# Mutating a nanobody against a DnaJ domain-containing protein

The target was a DnaJ domain-containing protein from Epsilonproteobacteria, possibly a single domain of it. Its binding site was mostly helical, with alanines, isoleucine and leucine bordered by lysines and glutamates.

Target sequence: MSKNYEAIQKALEILGLPTHVSWYDIKSRYRYLASKKHPDTGGDDEEMAQINAAYELLKKYVENFRFSFSEEEVDKQFPQDFHTKRFRF

Starting nanobody: EVQLVESGGGLVQTGGSLRLSCTASGSISDMFLIGWYRQVPGTQYELVAGIYIGNLIDYEDSVKGRFTISRDNAKNTLYLQMNSLKPEDTGMYYCAGLDLRTFRFSWGQGTQVTVSS

Structure prediction before any mutation:
């Protein structure tokens, strides 16, 4: 198991996020956790530090992600709803 | 627990060079978001240069082209080569990174860099 994969999985676990998430999901989860776990609102300093570190790691991953704009990669983001709905009996 | 120890700071004239070193007690390859941070007294820490996932390197805009970050995983050492130093580069420089085992930042004690006019 690569160390990069391991680090990303730990960051997701700390934020309580699944493996298929949008950047919006990551930001929204972080904002929620920051409001609930902040030391000023009774949260734990250590837990908040880990939440901040997890967010920073994921943010750097996303910000430096090299997108492919091939037809195959674009299609992965927009499943064929017509075909999917037709086969969901 | 990884411990980080900085060295190489000092007093230098404008236009001079310094090379900072940061030696880790554990494997530096197990650290992420590892880099150099600096603080002018009374201010917040700012990232100077960092190495991220996949050996991606980022520099603070004011040091681009003048500073070079590197690491030697076999020697567990992170470096910062600082060239064309300016008085505004004066500050306490810290080595820091994210320890994968604890998911906490480990910080060194800092090394002072002073650039005289």
């Amino acid at each position: 198991m690569s160390k990069n994969y391991e680090a990303i999985q730990k960051a997701l676990e700390i934020l309580g996020l699944p493996t298929h998430v949008s950047w919006y999901d990551i930001k929204s989860r972080y904002r929620y956790l920051a409001s609930k776990k902040h030391p000023d609102t009774g949260g734990d300093d250590e837990e908040m530090a880990q939440i901040n570190a997890a967010y920073e790691l994921l943010k750097k991953y996303v910000e430096n992600f090299r997108f492919s704009f091939s037809e195959e990669e674009v299609d992965k983001q927009f499943p064929q709803d017509f075909h999917t709905k037709r086969f969901r009996f | 627990e990884v411990q980080l120890v900085e060295s190489g700071g000092g007093l230098v004239q404008t236009g001079g060079s310094l090379r900072l070193s940061c030696t880790a007690s554990g494997s530096i390859s197990d650290m992420f978001l590892i880099g150099w941070y600096r603080q002018v007294p009374g201010t917040q820490y700012e990232l100077v240069a960092g190495i991220y996932i996949g050996n991606l390197i980022d520099y603070e805009d004011s040091v681009k082209g003048r500073f070079t970050i590197s690491r030697d995983n076999a020697k567990n050492t992170l470096y910062l080569q600082m060239n064309s130093l300016k008085p505004e580069d004066t500050g306490m420089y810290y080595c820091a990174g994210l320890d994968l085992r604890t998911f906490r930042f480990s910080w060194g004690q800092g090394t002072q860099v002073t650039v005289s006019s």

Residues are numbered sequentially along each chain, without an antibody numbering scheme. All structures and binding changes came from computer modelling, and none was measured experimentally. Each variant was built on and compared with the incumbent, the best design so far.

## L98→N, T102→P and F103→L

These CDR3 mutations weakened predicted binding. Binder F103 had packed against target K10, A11, I14, A53, A54 and L57, a surface that the smaller leucine might cover less well. Proline also restricted the backbone where binder T102 had hydrogen-bonded to target Q50. The variant had no reliable pose, so new contacts could not be assigned.

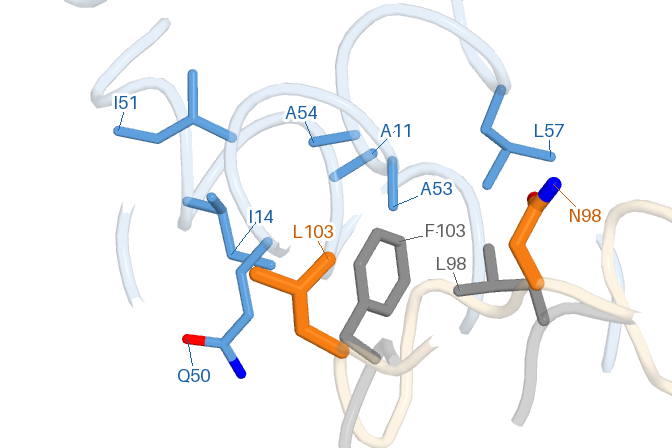
F103→L and L98→N, overlaid on the earlier pose near target A11, I14 and L57, with old side chains gray, new ones orange and target residues blue. These views use one predicted model apiece and draw its polar contacts as dashes; the text follows the consensus of the predictions, so the two can differ.

## L33→D, L100→D and R104→E

Predicted binding was weaker with these acidic replacements, and the pose was uncertain. Binder L33 in CDR1 had packed on target E56, L57 and K60, and binder L100 on target A7. Binder R104 had formed a salt bridge with target E46, which a glutamate would be expected to repel.

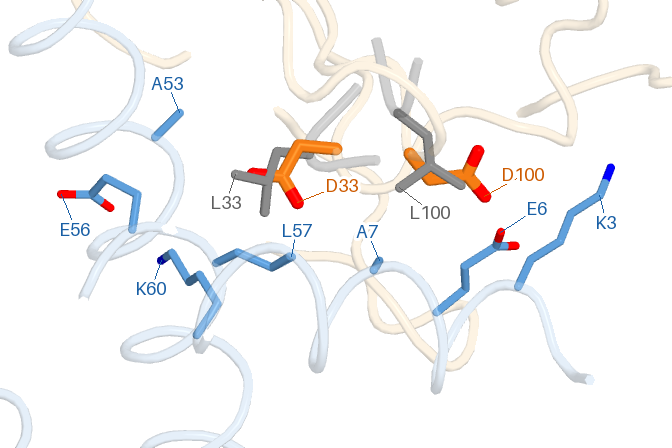
L33→D and L100→D, overlaid on the earlier pose near target A7, E56 and L57.

## S29→D, D58→Y and F103→S

This variant also had weaker predicted binding and no dependable pose. Binder S29 had hydrogen-bonded to target K3, while D58 in CDR2 only grazed target K60. Replacing the binder's F103 ring with a small, polar serine plausibly left a nonpolar patch uncovered.

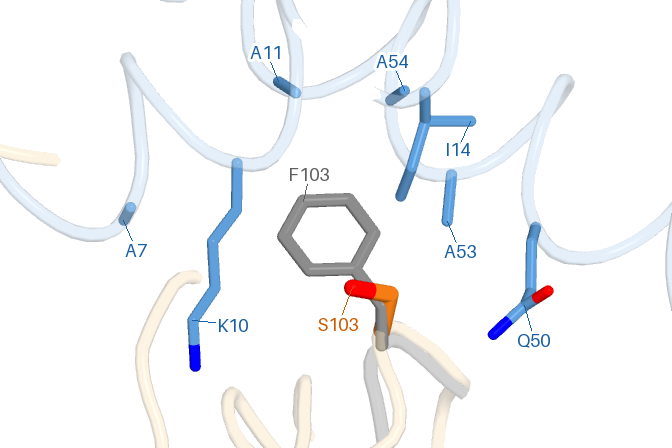
F103→S, overlaid on the earlier pose near target A11, I14 and A54.

## D30→R, D58→G and L100→V

Predicted binding weakened, and the binder could not be placed reliably. Arginine put a positive charge where binder D30 had paired with target K3, and valine shortened the side chain resting on target A7. Either could have contributed, as could the flexible glycine.

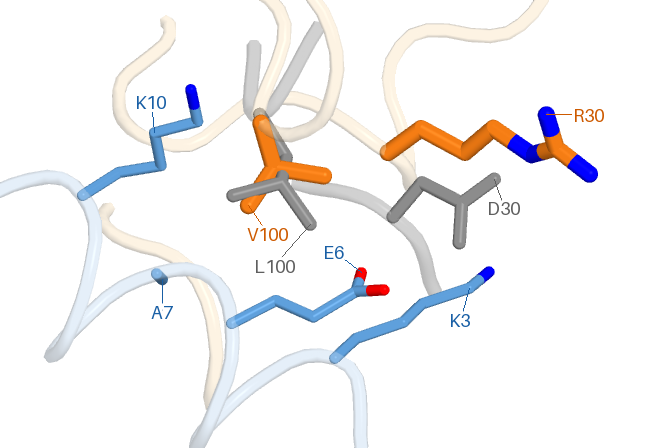
L100→V and D30→R near target K3, A7 and K10.

## I53→L, L100→D and F103→E

The result was weaker predicted binding, without a settled pose. Binder I53 in CDR2 had packed on target N4, I8 and L57, and leucine kept its size but altered its branching. The other mutations put charges at packing positions, where shedding water would probably be costly.

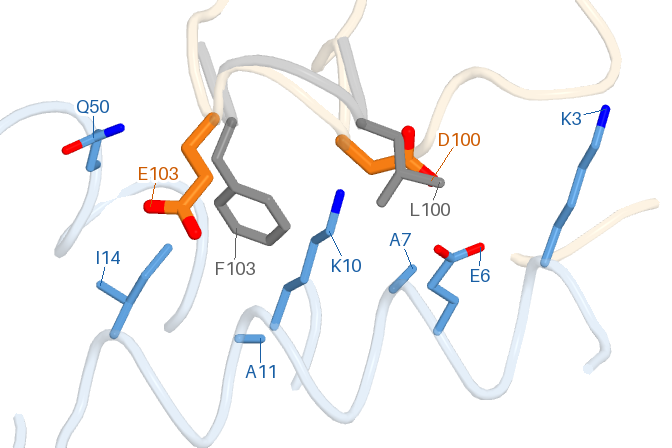
F103→E and L100→D, overlaid on the earlier pose near target A7, A11 and I14.

## D30→W, F32→R and L100→Y

These mutations gave weaker predicted binding and no trustworthy pose. Tryptophan could not preserve the salt bridge to target K3. Binder F32 had packed on target K3, N4 and A7, so arginine there risked repelling the lysine. The starting design remained the incumbent.

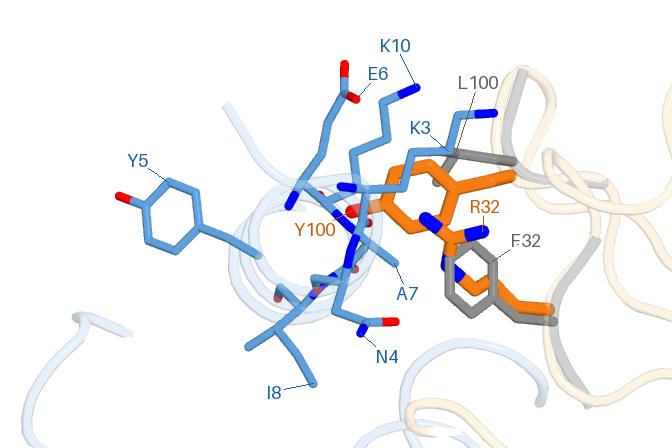
F32→R and L100→Y, overlaid on the earlier pose near target K3, N4 and A7.

## I53→W and R101→E

Predicted binding became much stronger. Binder W53 kept isoleucine's contacts with target N4, I8 and L57 and also reached Y61, while binder F32 gained packing on target L57. Binder R101 had brushed target K10, whereas E101 made no persistent contact. Broader packing or relief of charge repulsion may have helped, but their effects were not separated. Both mutations passed into the new incumbent.

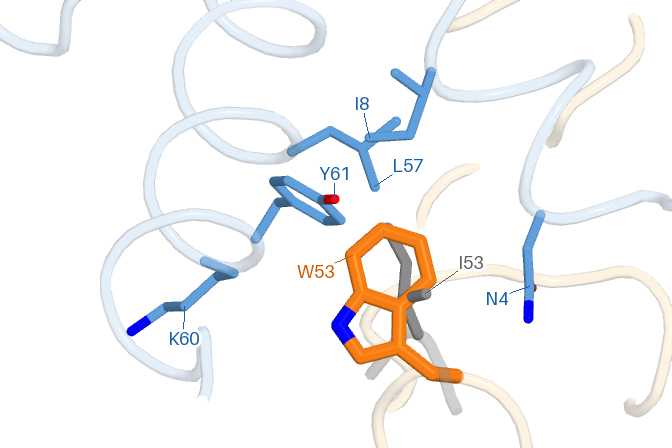
I53→W near target N4, I8, L57 and Y61.

## E101→Q and F103→V

Predicted binding was far weaker, with no reliable pose. Binder E101 had no lasting contact to lose, although glutamine removed its charge. The likelier cause was valine's short reach, since binder F103 had spanned the target surface from I14 to L57.

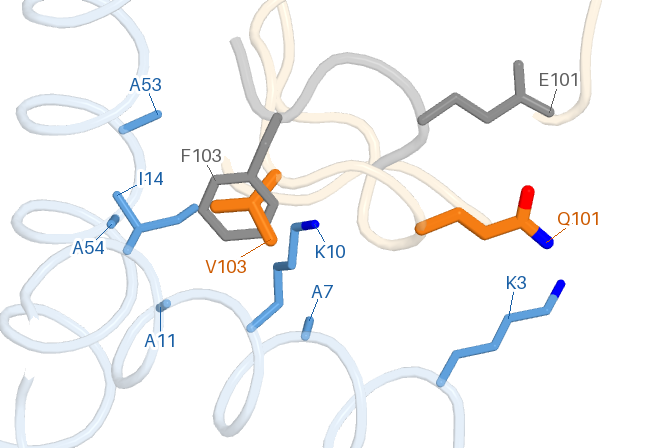
F103→V and E101→Q near target K10, A11 and I14.

## L100→I, F103→A and F105→L

This combination greatly weakened predicted binding and left the pose unresolved. Alanine removed the binder's F103 ring, and leucine replaced F105, which had packed on target A53 and E56. All the replacements were nonpolar, suggesting that size and shape mattered too.

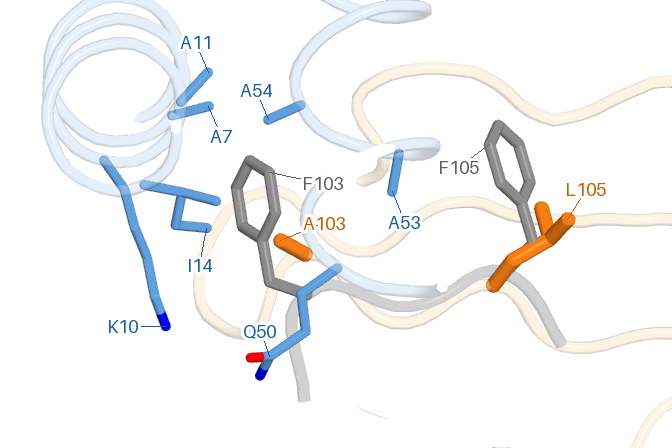
F103→A and F105→L, overlaid on the earlier pose near target I14, A53 and A54.

## L100→G and R104→F

Much weaker predicted binding followed, again without a credible pose. Glycine removed the side chain on target A7. Binder R104 had packed along target E46, A49 and Q50, and phenylalanine could not reproduce its salt bridge to the glutamate.

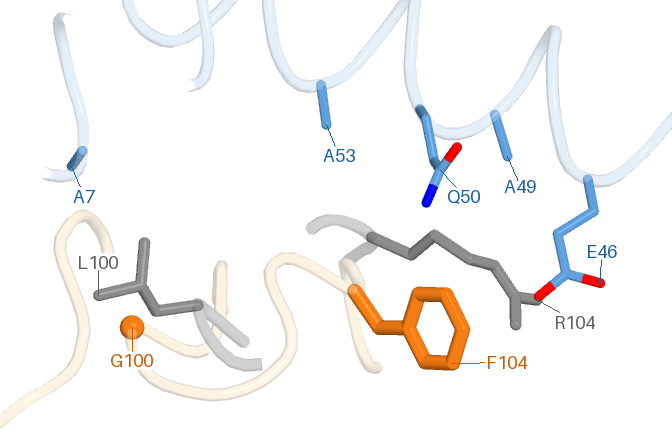
R104→F and L100→G, overlaid on the earlier pose near target A7, E46 and Q50.

## L33→Y, Y52→D and W53→L

Predicted binding weakened sharply, and no pose was convincing. Binder L33 and Y52 had both packed on target K60, while W53 reached target Y61. Aspartate could in principle pair with lysine, but losing both CDR2 rings and enlarging binder position 33 may have spoiled the fit.

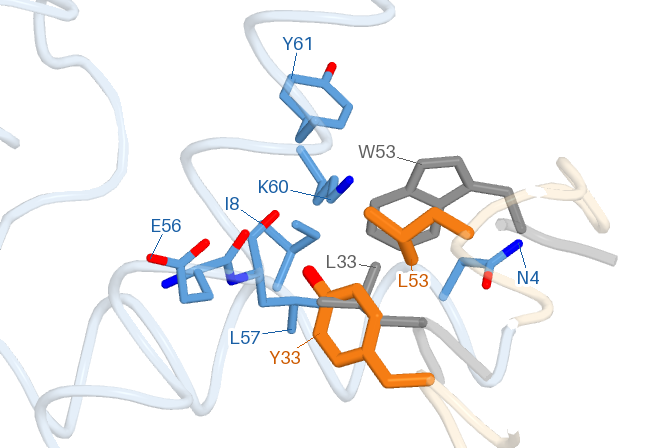
W53→L and L33→Y near target L57, K60 and Y61.

## W53→I, D58→S and T102→S

This variant had stronger predicted binding and became the incumbent. The pose shifted, so the restored binder I53 packed on target K3 and A7, away from tryptophan's partners. Binder S58 hydrogen-bonded to target E56, where aspartate had made no stable contact and might have been repelled. Binder S102 lost threonine's backbone hydrogen bond to target Q50.

Binder F32 left target K3 and N4 and gained A11, A53 and A54, whose small side chains could let a ring lie close. Binder F103 now lay on target K10, I14 and Q50, and binder D30 lost its salt bridge. No single mutation could be credited with this rearrangement.

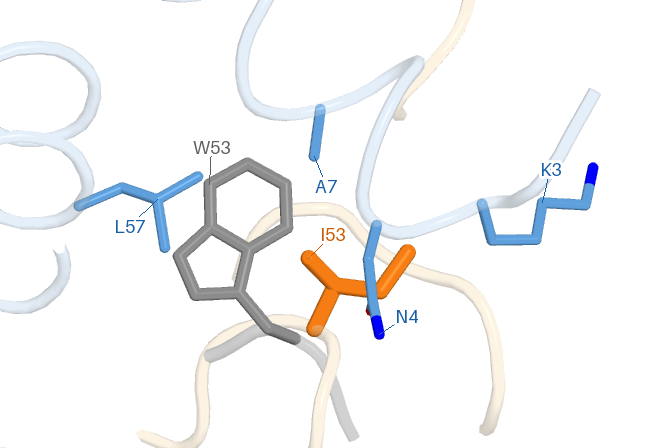
W53→I near target K3, A7 and L57, with the old binder overlaid on the new pose.

## S58→Y and L98→S

Predicted binding was much weaker, and the pose became uncertain. Binder L98 had only skimmed target Q50 and A53, though it may have supported CDR3. Tyrosine retained a hydroxyl at binder position 58, but probably held it too far out to copy serine's bond to target E56.

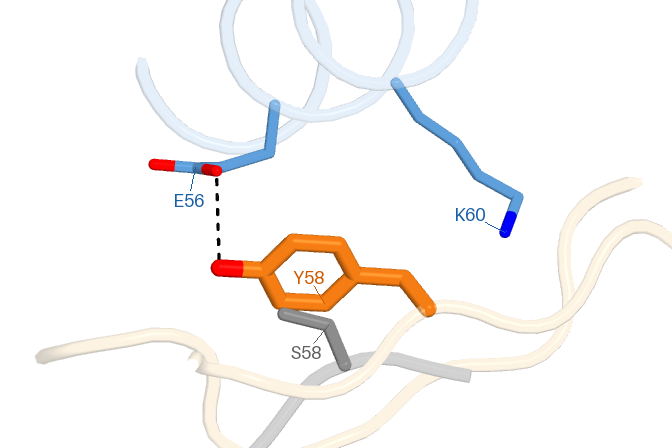
S58→Y near target E56 and K60.

## F32→I, L56→F and F103→Y

Together these weakened predicted binding. Binder I32 only grazed target A7 and L57, giving up the ring's broad packing. Binder F56 kept target K60 and added N64, while Y103 retained phenylalanine's contacts and added a hydrogen bond to the backbone of target Q50. Despite further gains by binder I53 and L100, the loss at position 32 seemed to dominate.

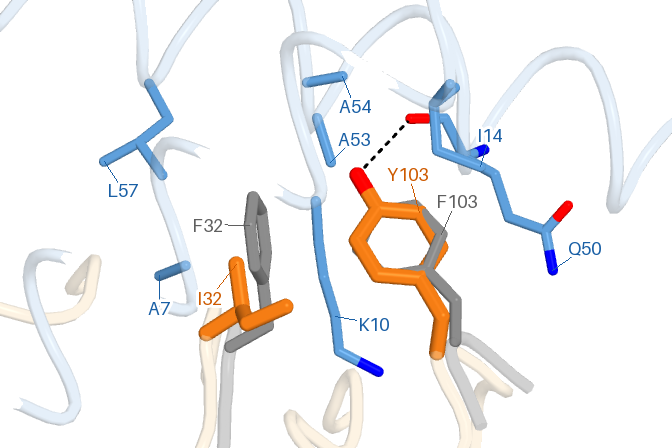
F103→Y and F32→I near target A7, Q50 and L57.

## L33→F and G54→I

Predicted binding was weaker here too. Binder F33 lost leucine's light contact with target A53. Binder I54 packed on target N4, which glycine had barely reached, and binder L100 gained target K10. However, binder I53 left target A7, and the hydrogen bonds from binder I57 and S58 to target K60 and E56 disappeared. The added bulk may have displaced CDR2.

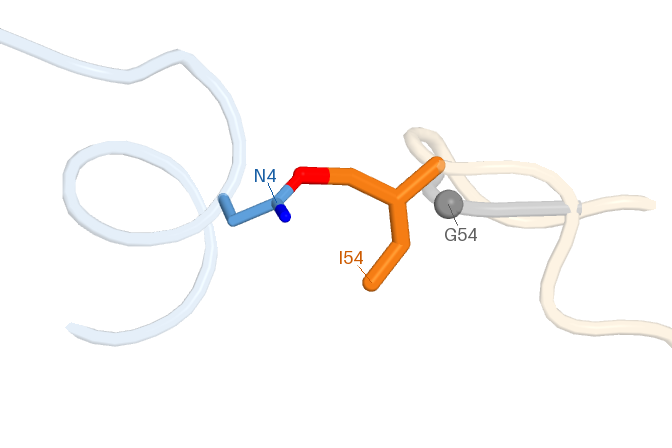
G54→I beside target N4.

## F32→Y, L98→G and F103→Y

These mutations made predicted binding far weaker and left no reliable pose. Binder Y103 had been accommodated before, so suspicion fell on the others. Tyrosine at binder position 32 may have forced a hydroxyl against the target's alanine patch, while glycine at 98 may have loosened CDR3.

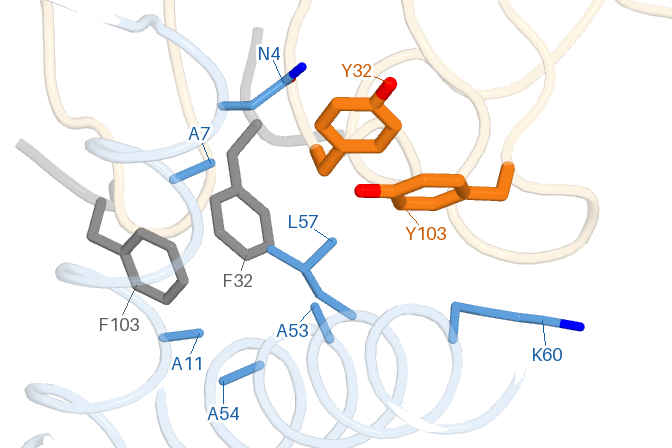
F32→Y and F103→Y near target A11, A53 and A54.

## What the target wants from a binder

The best design came from the W53→I, D58→S and T102→S variant. It differed from the start by D58→S, R101→E and T102→S, and had much stronger predicted binding and a confidently modelled interface.

Final nanobody: EVQLVESGGGLVQTGGSLRLSCTASGSISDMFLIGWYRQVPGTQYELVAGIYIGNLISYEDSVKGRFTISRDNAKNTLYLQMNSLKPEDTGMYYCAGLDLESFRFSWGQGTQVTVSS

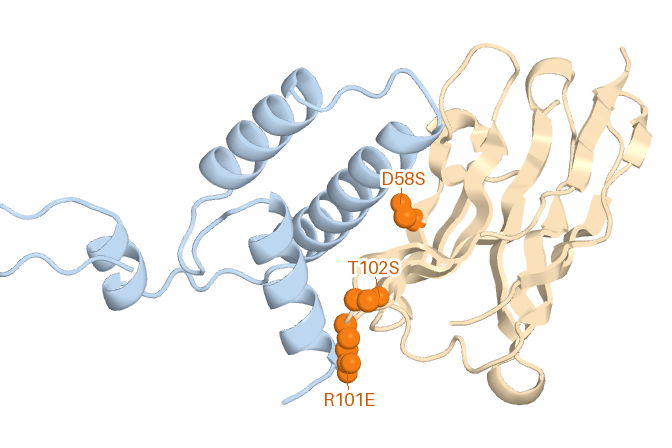
The final complex, with the target pale blue, the binder pale orange and side chains that differ from the start shown as orange spheres.

The predictions favored phenylalanine at binder position 32, covering target A7, A11, A53, A54 and L57, and an aromatic ring at 103, against target K10, I14 and Q50. Binder Y52, I53, L56, L100 and F105 supplied the surrounding aromatic and aliphatic packing. A small hydroxyl side chain at binder position 58 suited target E56, while the backbones of binder I57, E101, F103 and F105 bonded to target K60, K10, Q50 and E46, respectively.

The predictions disfavored variants that shrank the rings at binder positions 32 and 103, put charges at packing positions, replaced L100, or added bulk at 54 or 58. Because mutations were always tested in combination, these preferences remain inferences.